Designing a minibinder against TsaE

A protein surface that mixes exposed leucines with charged side chains poses a double problem: a binder has to cover the greasy groups closely while leaving the charges with water or a suitable partner. Such a site was the target here, on the tRNA threonylcarbamoyladenosine biosynthesis protein TsaE from unclassified Elusimicrobiota. All structures and outcomes below were computed, with prediction rather than experiment deciding each comparison.

The target sequence, possibly one domain of the protein, was: MALGARLGRGLRAGDVVLLYGELGAGKTTFVRGLARGAGFRGRVTSPTFALAHVYRGRRLNVHHLDLYRLTSGDTSELGLDELLGDPRGAVVVEWPQAVPRWPARRVEVRLSHVKNGRRVSVRDARRRVAVKKSGTKNK

The starting binder, a helical design of 66 residues, was: SEEEERRRRFDALMKKIARNILIIHEKHGAGSPVMKRVMKQFFELLKTGDVKEAAEVLKFAEKAAA

Structure prediction before any mutation:
Amino acid sequence: MALGARLGRGLRAGDVVLLYGELGAGKTTFVRGLARGAGFRGRVTSPTFALAHVYRGRRLNVHHLDLYRLTSGDTSELGLDELLGDPRGAVVVEWPQAVPRWPARRVEVRLSHVKNGRRVSVRDARRRVAVKKSGTKNK
Amino acid sequence: SEEEERRRRFDALMKKIARNILIIHEKHGAGSPVMKRVMKQFFELLKTGDVKEAAEVLKFAEKAAA
């Protein structure tokens, strides 16, 4: 929850967060922290059967999607462009495997069970990798 | 409160739309024109929160799912 809240505080409109993990790995609990960090004070629940919930905050809207029920079939034309185009919104997606392509600039969060709890790892690719920019200038 | 009731009504409509979307997905497939249309409408509603529009989309989704 604390790690989710930290990510939520840094979340900006246009951000995409992809949540990976088994059923019950704590994805919705992570989103609860994230939504709180983004300024939302209401109830956060799993949208598995609702497809999506929106958490409207003063600073940011958080679109919480669960694509588990859509993981079969061709979802490349699911209409996500409308959602990703919300100028006041960030998108947090459970089961992103249902869609073959996501913006390169994204945050990936992996949750897994371990012996005494759960492991959370975050790969933040919202900034472009500056290796070419900083490395090539010197060579 | 009036604001709270409006939000509850919107959420209830969205749940019903989502259930019909799952039926449409099973019946017509993810790539079908009807599926593309209802998903676009669903995501637009998430942005707008428009109760009137949600009721209209529900009517369409119910017809398409039947």

The binder's first helix lay against target Ala50, Leu51, Arg69 and Leu70. Its second reached target Ala52, Leu65, Leu78, Leu80 and Leu83, along with the acidic Glu77, Glu82 and Asp86. Each candidate was made from the current lead, initially this design, and compared with it.

The first candidate put valine in place of Ile21, tyrosine in place of Ala30, tyrosine in place of Phe43 and asparagine in place of Lys47. On the target, Ile21 had touched Leu51, the loop residue Ala30 had met Asp74 and Thr75, Phe43 had sat among Leu65, Gly79, Leu80 and Leu83, and Lys47 had reached Glu82 and Asp86. Predicted binding was far weaker. No reliable pose emerged, and no single replacement could be blamed.

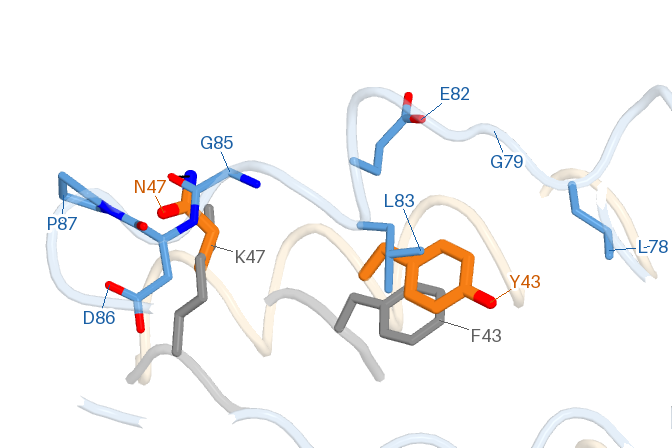
Tyrosine in place of Phe43 and asparagine in place of Lys47 near target Glu82, Leu83 and Asp86, with old side chains gray, new ones orange and target residues blue. Only one of the repeated predictions is pictured each time, with dashes for its possible hydrogen bonds; a bond that most other predictions lack is treated as absent in the text.

Next came histidine in place of Lys40, a second-helix residue that formed a salt bridge with target Glu82. This candidate was predicted to bind worse. Its placement was uncertain, but histidine, shorter and mostly uncharged, probably could not keep that pairing.

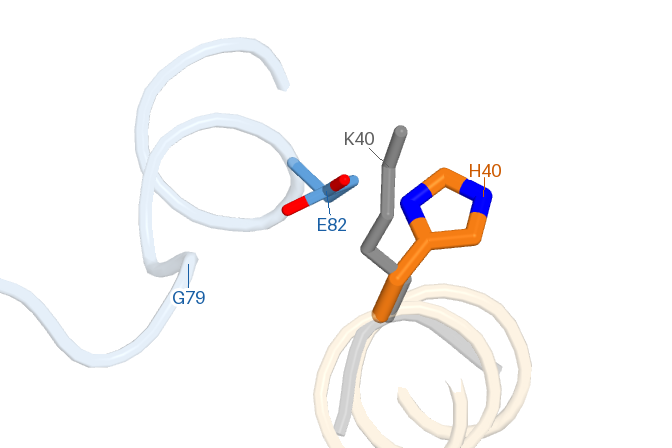
Histidine in place of Lys40, beside target Gly79 and Glu82.

In the first helix, phenylalanine went in place of Ala18, whose methyl group rested against target Ala50 and Leu51. The candidate came out far behind in the prediction. It had no dependable pose, perhaps because a ring could not fit where the helix ran so close to the target loop.

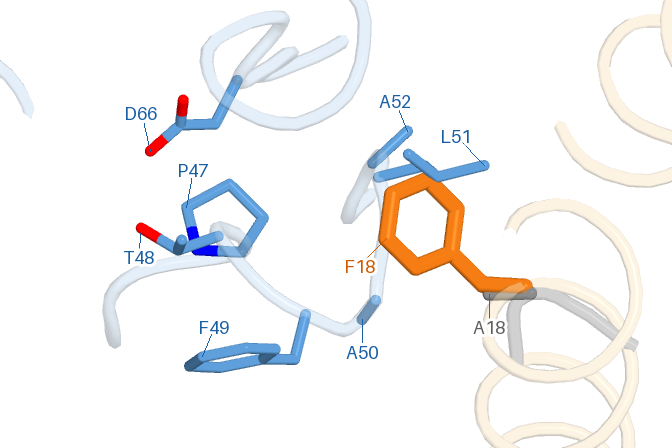
Phenylalanine in place of Ala18, laid onto the earlier pose near target Ala50 and Leu51.

Asparagine in place of Phe42 changed a second-helix residue that lay on target Leu51 and Ala52. Predicted binding was much weaker. The binder could not be placed reliably, and a small polar amide was probably a poor cover for this nonpolar patch.

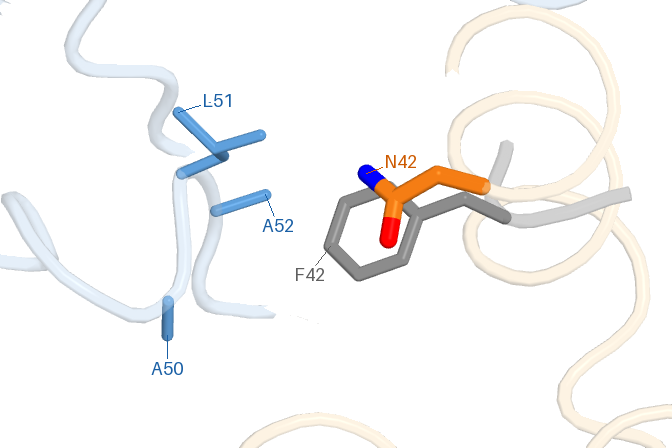
Asparagine in place of Phe42, with target Ala50, Leu51 and Ala52.

Methionine in place of Phe42 altered the same contact with target Leu51 and Ala52. It came out behind in the prediction. The pose was again unsettled, though the milder loss than with asparagine suggested that greasiness helped and that the ring's shape mattered too.

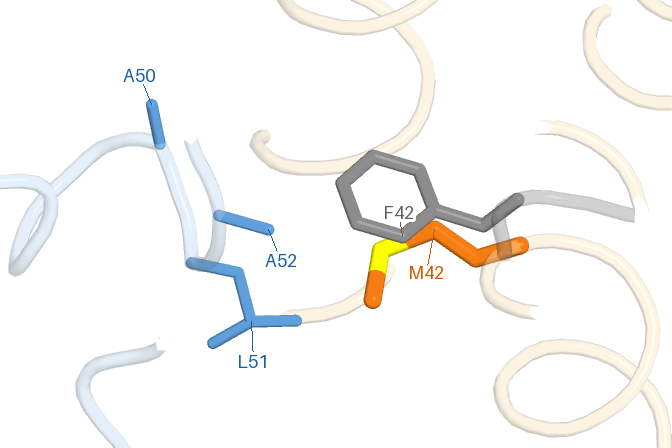
Methionine in place of Phe42, with target Ala50, Leu51 and Ala52.

Earlier in the second helix, phenylalanine went in place of Met35, which only grazed target Leu70. This candidate was predicted to bind better and became the current lead. The ring lay against target Leu70 and Leu78, probably covering them more fully than the flexible methionine could. Elsewhere, binder Met39 lost its close contact with target Leu78, and binder Glu44 now sat near the similarly charged target Glu82.

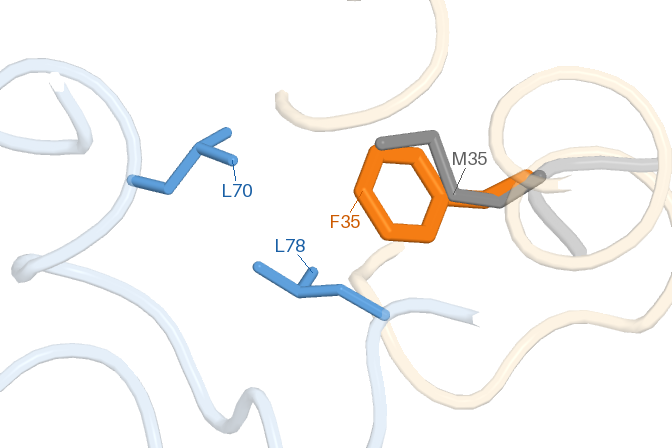
Phenylalanine in place of Met35, beside target Leu70 and Leu78.

Another candidate combined asparagine in place of Ala18, phenylalanine in place of Leu22, and lysines in place of Leu46 and Gly49. The old residues' target partners were Ala50 and Leu51 for Ala18, Arg69 for Leu22, and Ala52, Val54 and Leu83 for Leu46, while the loop residue Gly49 brushed target Arg56. The design was predicted to bind far worse. It lacked a trustworthy pose, and although a charge at position 46 seemed ill suited to its nonpolar neighbors, the effects could not be separated.

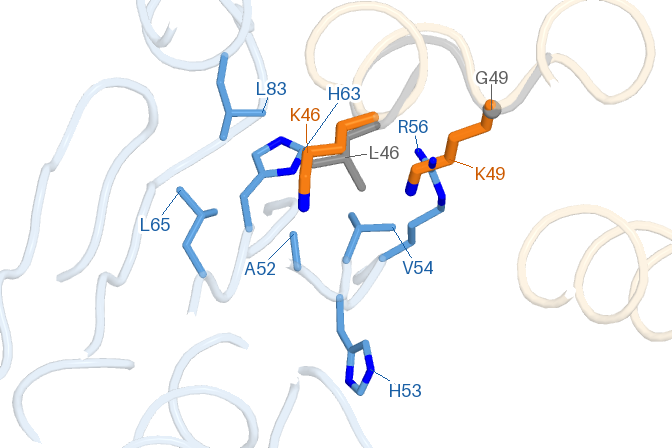
Lysines in place of Leu46 and Gly49, laid onto the earlier pose near target Val54, Arg56 and Leu83.

Lysine in place of Leu22 changed the first-helix residue that leaned on target Arg69. Predicted binding was far weaker. The lysine held no consistent target contact, plausibly because the two positive charges repelled each other.

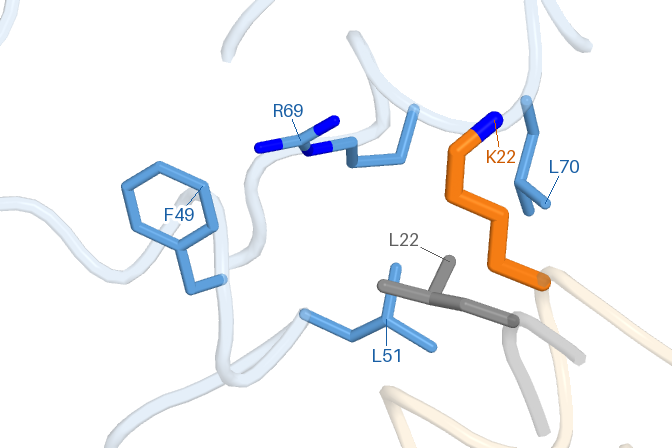
Lysine in place of Leu22, with target Phe49 and Arg69.

Tyrosine in place of Phe43 was then tried alone, where the old ring nestled among target Leu65, Leu78, Gly79, Leu80 and Leu83. It fell far behind in the prediction. No reliable pose was found, but the added hydroxyl may have been buried without a hydrogen-bond partner.

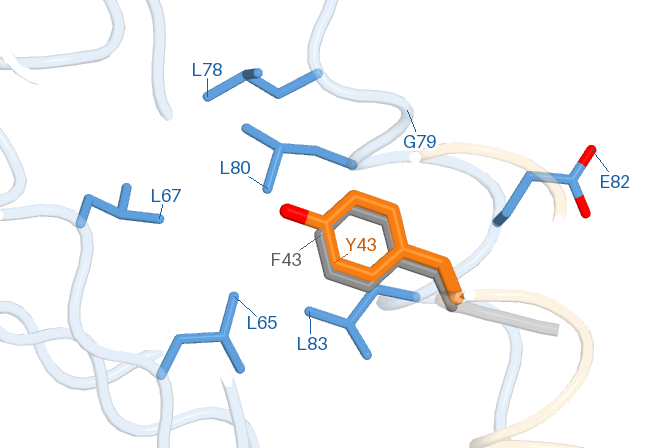
Tyrosine in place of Phe43, among target Leu65, Leu78, Leu80 and Leu83.

In the third helix, glutamate went in place of Lys52, which had no lasting contact with the target. Predicted binding was about the same, and lysine was kept. Binder Met39 regained its contact with target Leu78, but the glutamate found no steady partner, which probably explained why reversing the charge mattered so little.

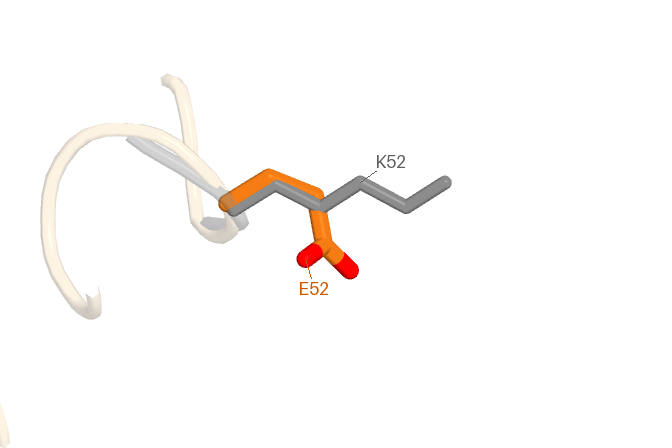
Glutamate in place of Lys52, with no target residue near enough to draw.

Leucine in place of Ala18 revisited the contact with target Ala50 and Leu51. This candidate was predicted to bind much worse. Like the phenylalanine variant, it had no settled pose, supporting the inference that space here was tight.

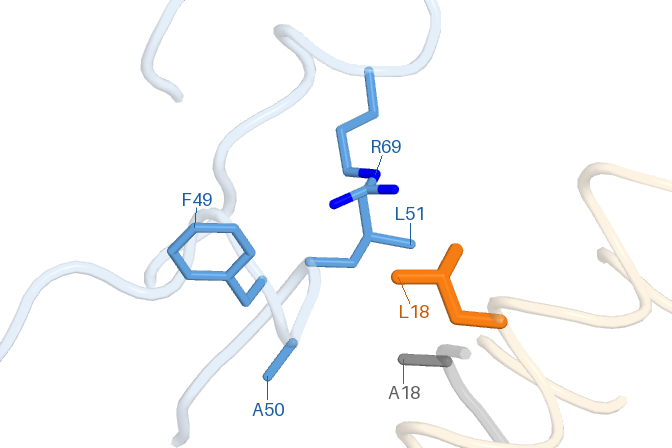
Leucine in place of Ala18, near target Phe49, Ala50 and Leu51.

Tryptophan in place of Phe43 changed the ring held by target Leu65, Leu78, Gly79, Leu80 and Leu83. Predicted binding was stronger, making this the current lead. Tryptophan kept the contacts with target Leu65, Gly79, Leu80 and Leu83 and formed a hydrogen bond to the backbone of target Leu78. Its ring NH apparently reached a partner that tyrosine's hydroxyl could not, so the placement of a polar group seemed to matter more than size alone.

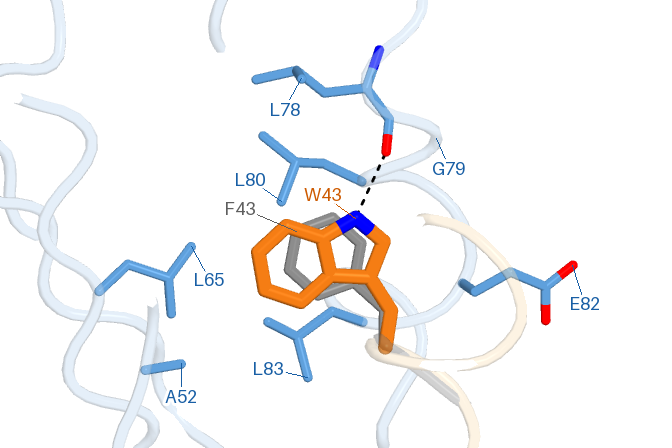
Tryptophan in place of Phe43, among target Leu65, Leu78, Leu80 and Leu83.

One residue along, arginine went in place of Glu44, which lay close to target Glu82. The candidate came out ahead in the prediction and was carried forward. Arginine made only glancing contact with that target glutamate, so relief of charge repulsion was the likeliest reason.

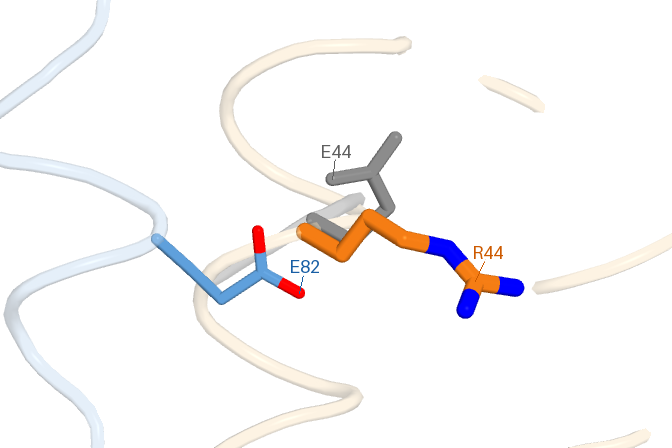
Arginine in place of Glu44, beside target Glu82.

The next candidate carried tryptophans in place of Arg7, Ile21 and Phe42, and valine in place of Met39. Binder Arg7 had been near target Arg56, Ile21 and Phe42 had both touched target Leu51, and Met39 had skimmed target Leu51 and Leu78. Predicted binding was far weaker. Crowding around target Leu51 was possible, but with simultaneous changes and no dependable pose, the cause stayed open.

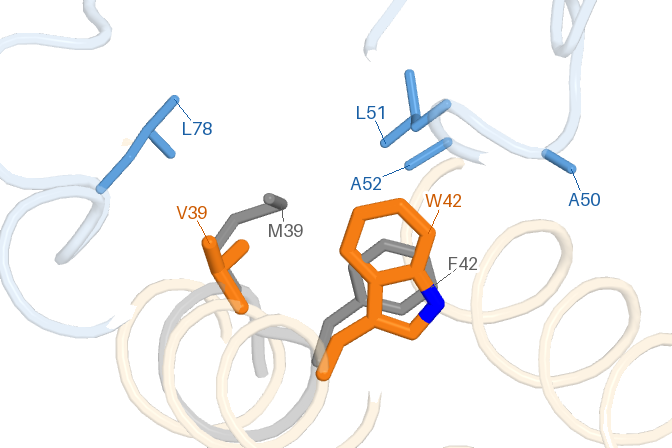
Tryptophan in place of Phe42 and valine in place of Met39, near target Leu51, Ala52 and Leu78.

Tyrosine in place of Arg44 altered the light contact with target Glu82. It came out about level in the prediction, and arginine stayed. The ring rested against that glutamate, and its parity with arginine suggested that position 44 did not need a positive charge.

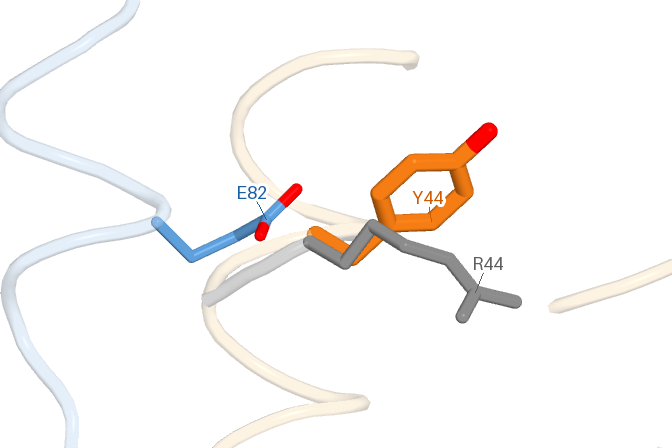
Tyrosine in place of Arg44, beside target Glu82.

Serine in place of Ala18, methionine in place of Phe35, phenylalanine in place of Trp43 and lysine in place of Leu46 came together. Between them, the old residues had covered target Ala50 to Ala52 and the leucines from Leu65 to Leu83. The candidate was predicted to bind far worse. The binder adopted a different pose, with Ser18 on target Trp95, Met35 on target Gln97, Phe43 on target Leu70, Ser72 and Gly73, and Lys46 hydrogen-bonded to the backbone of target Tyr68. Changing several anchors at once probably undid the original fit.

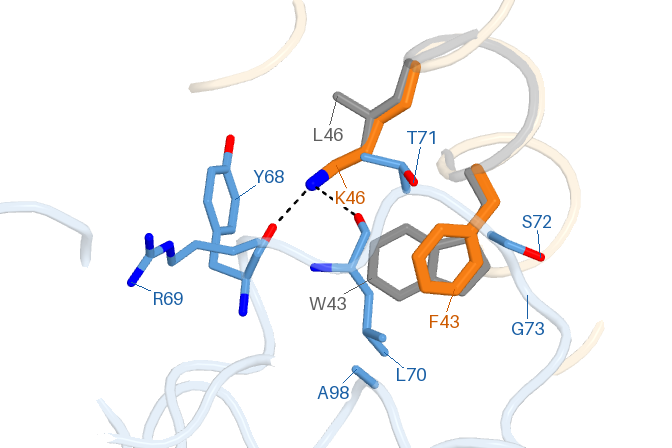
Phenylalanine in place of Trp43 and lysine in place of Leu46, with the old binder laid onto the new pose near target Tyr68, Leu70 and Ser72.

Another combination put phenylalanine in place of Arg7, lysine in place of Met14, glutamine in place of Gly49 and proline in place of Val51. Binder Arg7 and Gly49 had been near target Arg56, while Met14 in the first helix and Val51 in the third had no regular target partner. Predicted binding was stronger, and all four replacements entered the current lead. Phe7 lay against target Val54 and Arg56, Lys14 hydrogen-bonded to the backbone of target Ala52, Gln49 brushed target Val54, Arg56 and Asn61, and Pro51 made no steady contact. Relieved repulsion and new contacts may both have helped, but no replacement was tested alone.

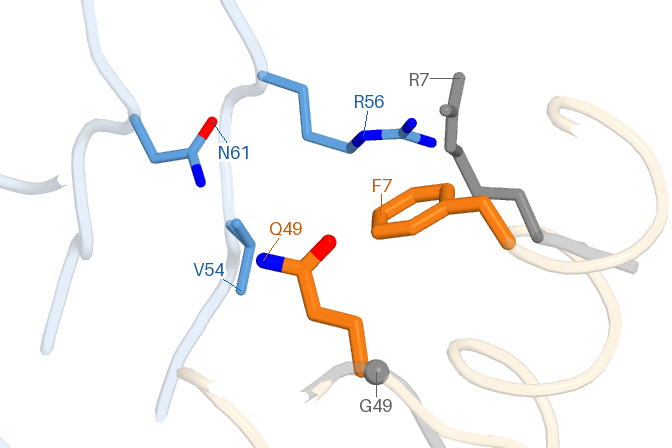
Phenylalanine in place of Arg7 and glutamine in place of Gly49, with target Val54, Arg56 and Asn61.

Glutamine in place of Trp43 changed the residue that filled the leucine pocket and bonded to the backbone of target Leu78. It came out far behind in the prediction. No reliable pose remained; glutamine can donate a hydrogen bond, but presumably lacked the broad nonpolar face that the pocket needed.

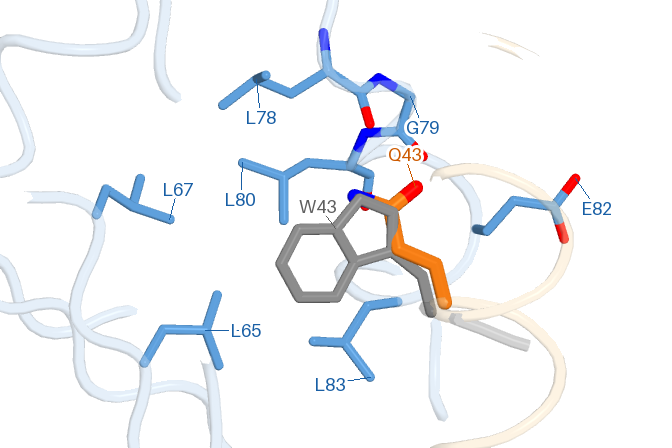
Glutamine in place of Trp43, laid onto the earlier pose among target Leu65, Leu78, Leu80 and Leu83.

Lysine went in place of Arg44, which by now formed a salt bridge with target Glu82. Predicted binding was essentially unchanged, and arginine was retained. Lysine only just reached the glutamate, again suggesting that avoiding a negative charge mattered more than the bridge.

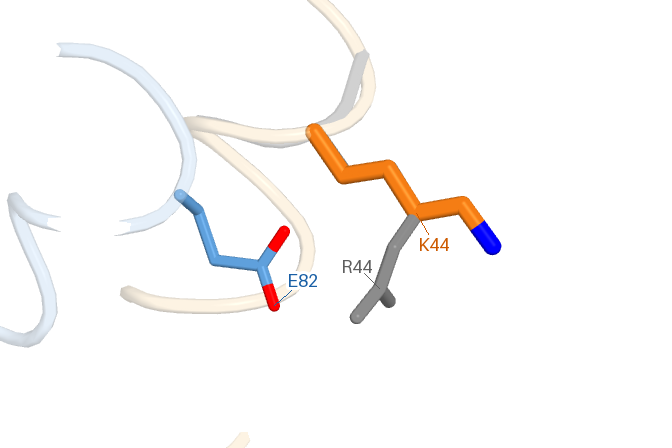
Lysine in place of Arg44, beside target Glu82.

The best design overall carried Phe7, Lys14, Phe35, Trp43, Arg44, Gln49 and Pro51. It had a well-defined modelled interface and was predicted to bind far better than the start.

Its sequence was: SEEEERFRRFDALKKKIARNILIIHEKHGAGSPVFKRVMKQFWRLLKTQDPKEAAEVLKFAEKAAA

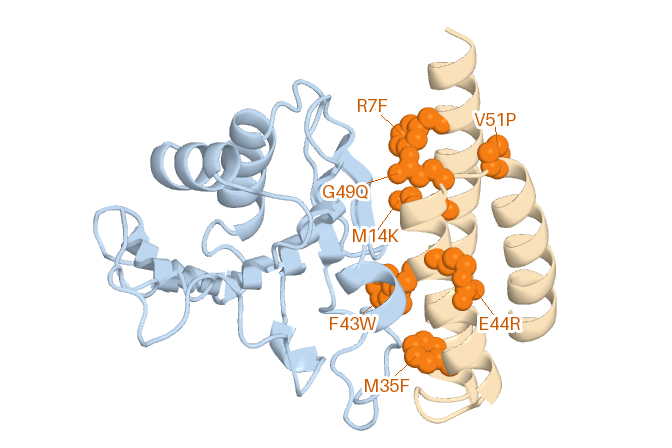
The final complex, with the target pale blue, the binder pale orange and side chains that differ from the start as orange spheres.

The predictions favored a closely fitted nonpolar center on the binder: tryptophan at 43 for the leucine pocket and the backbone of target Leu78, phenylalanine at 35 over target Leu70 and Leu78, and phenylalanine at 42 on target Leu51 and Ala52. They also favored keeping a small alanine at 18 and leucine at 22. Near target Glu82, they preferred lysine to histidine at 40, while arginine, lysine and tyrosine served similarly at 44. Binder Phe7 and Lys14 extended the interface and Ile21, Leu46 and Lys47 remained in it, though none was tested separately. The choices to avoid, by these predictions, were bulk at 18, lysine at 22, loss of the ring at 42, tyrosine or glutamine at 43, and a negative charge at 44.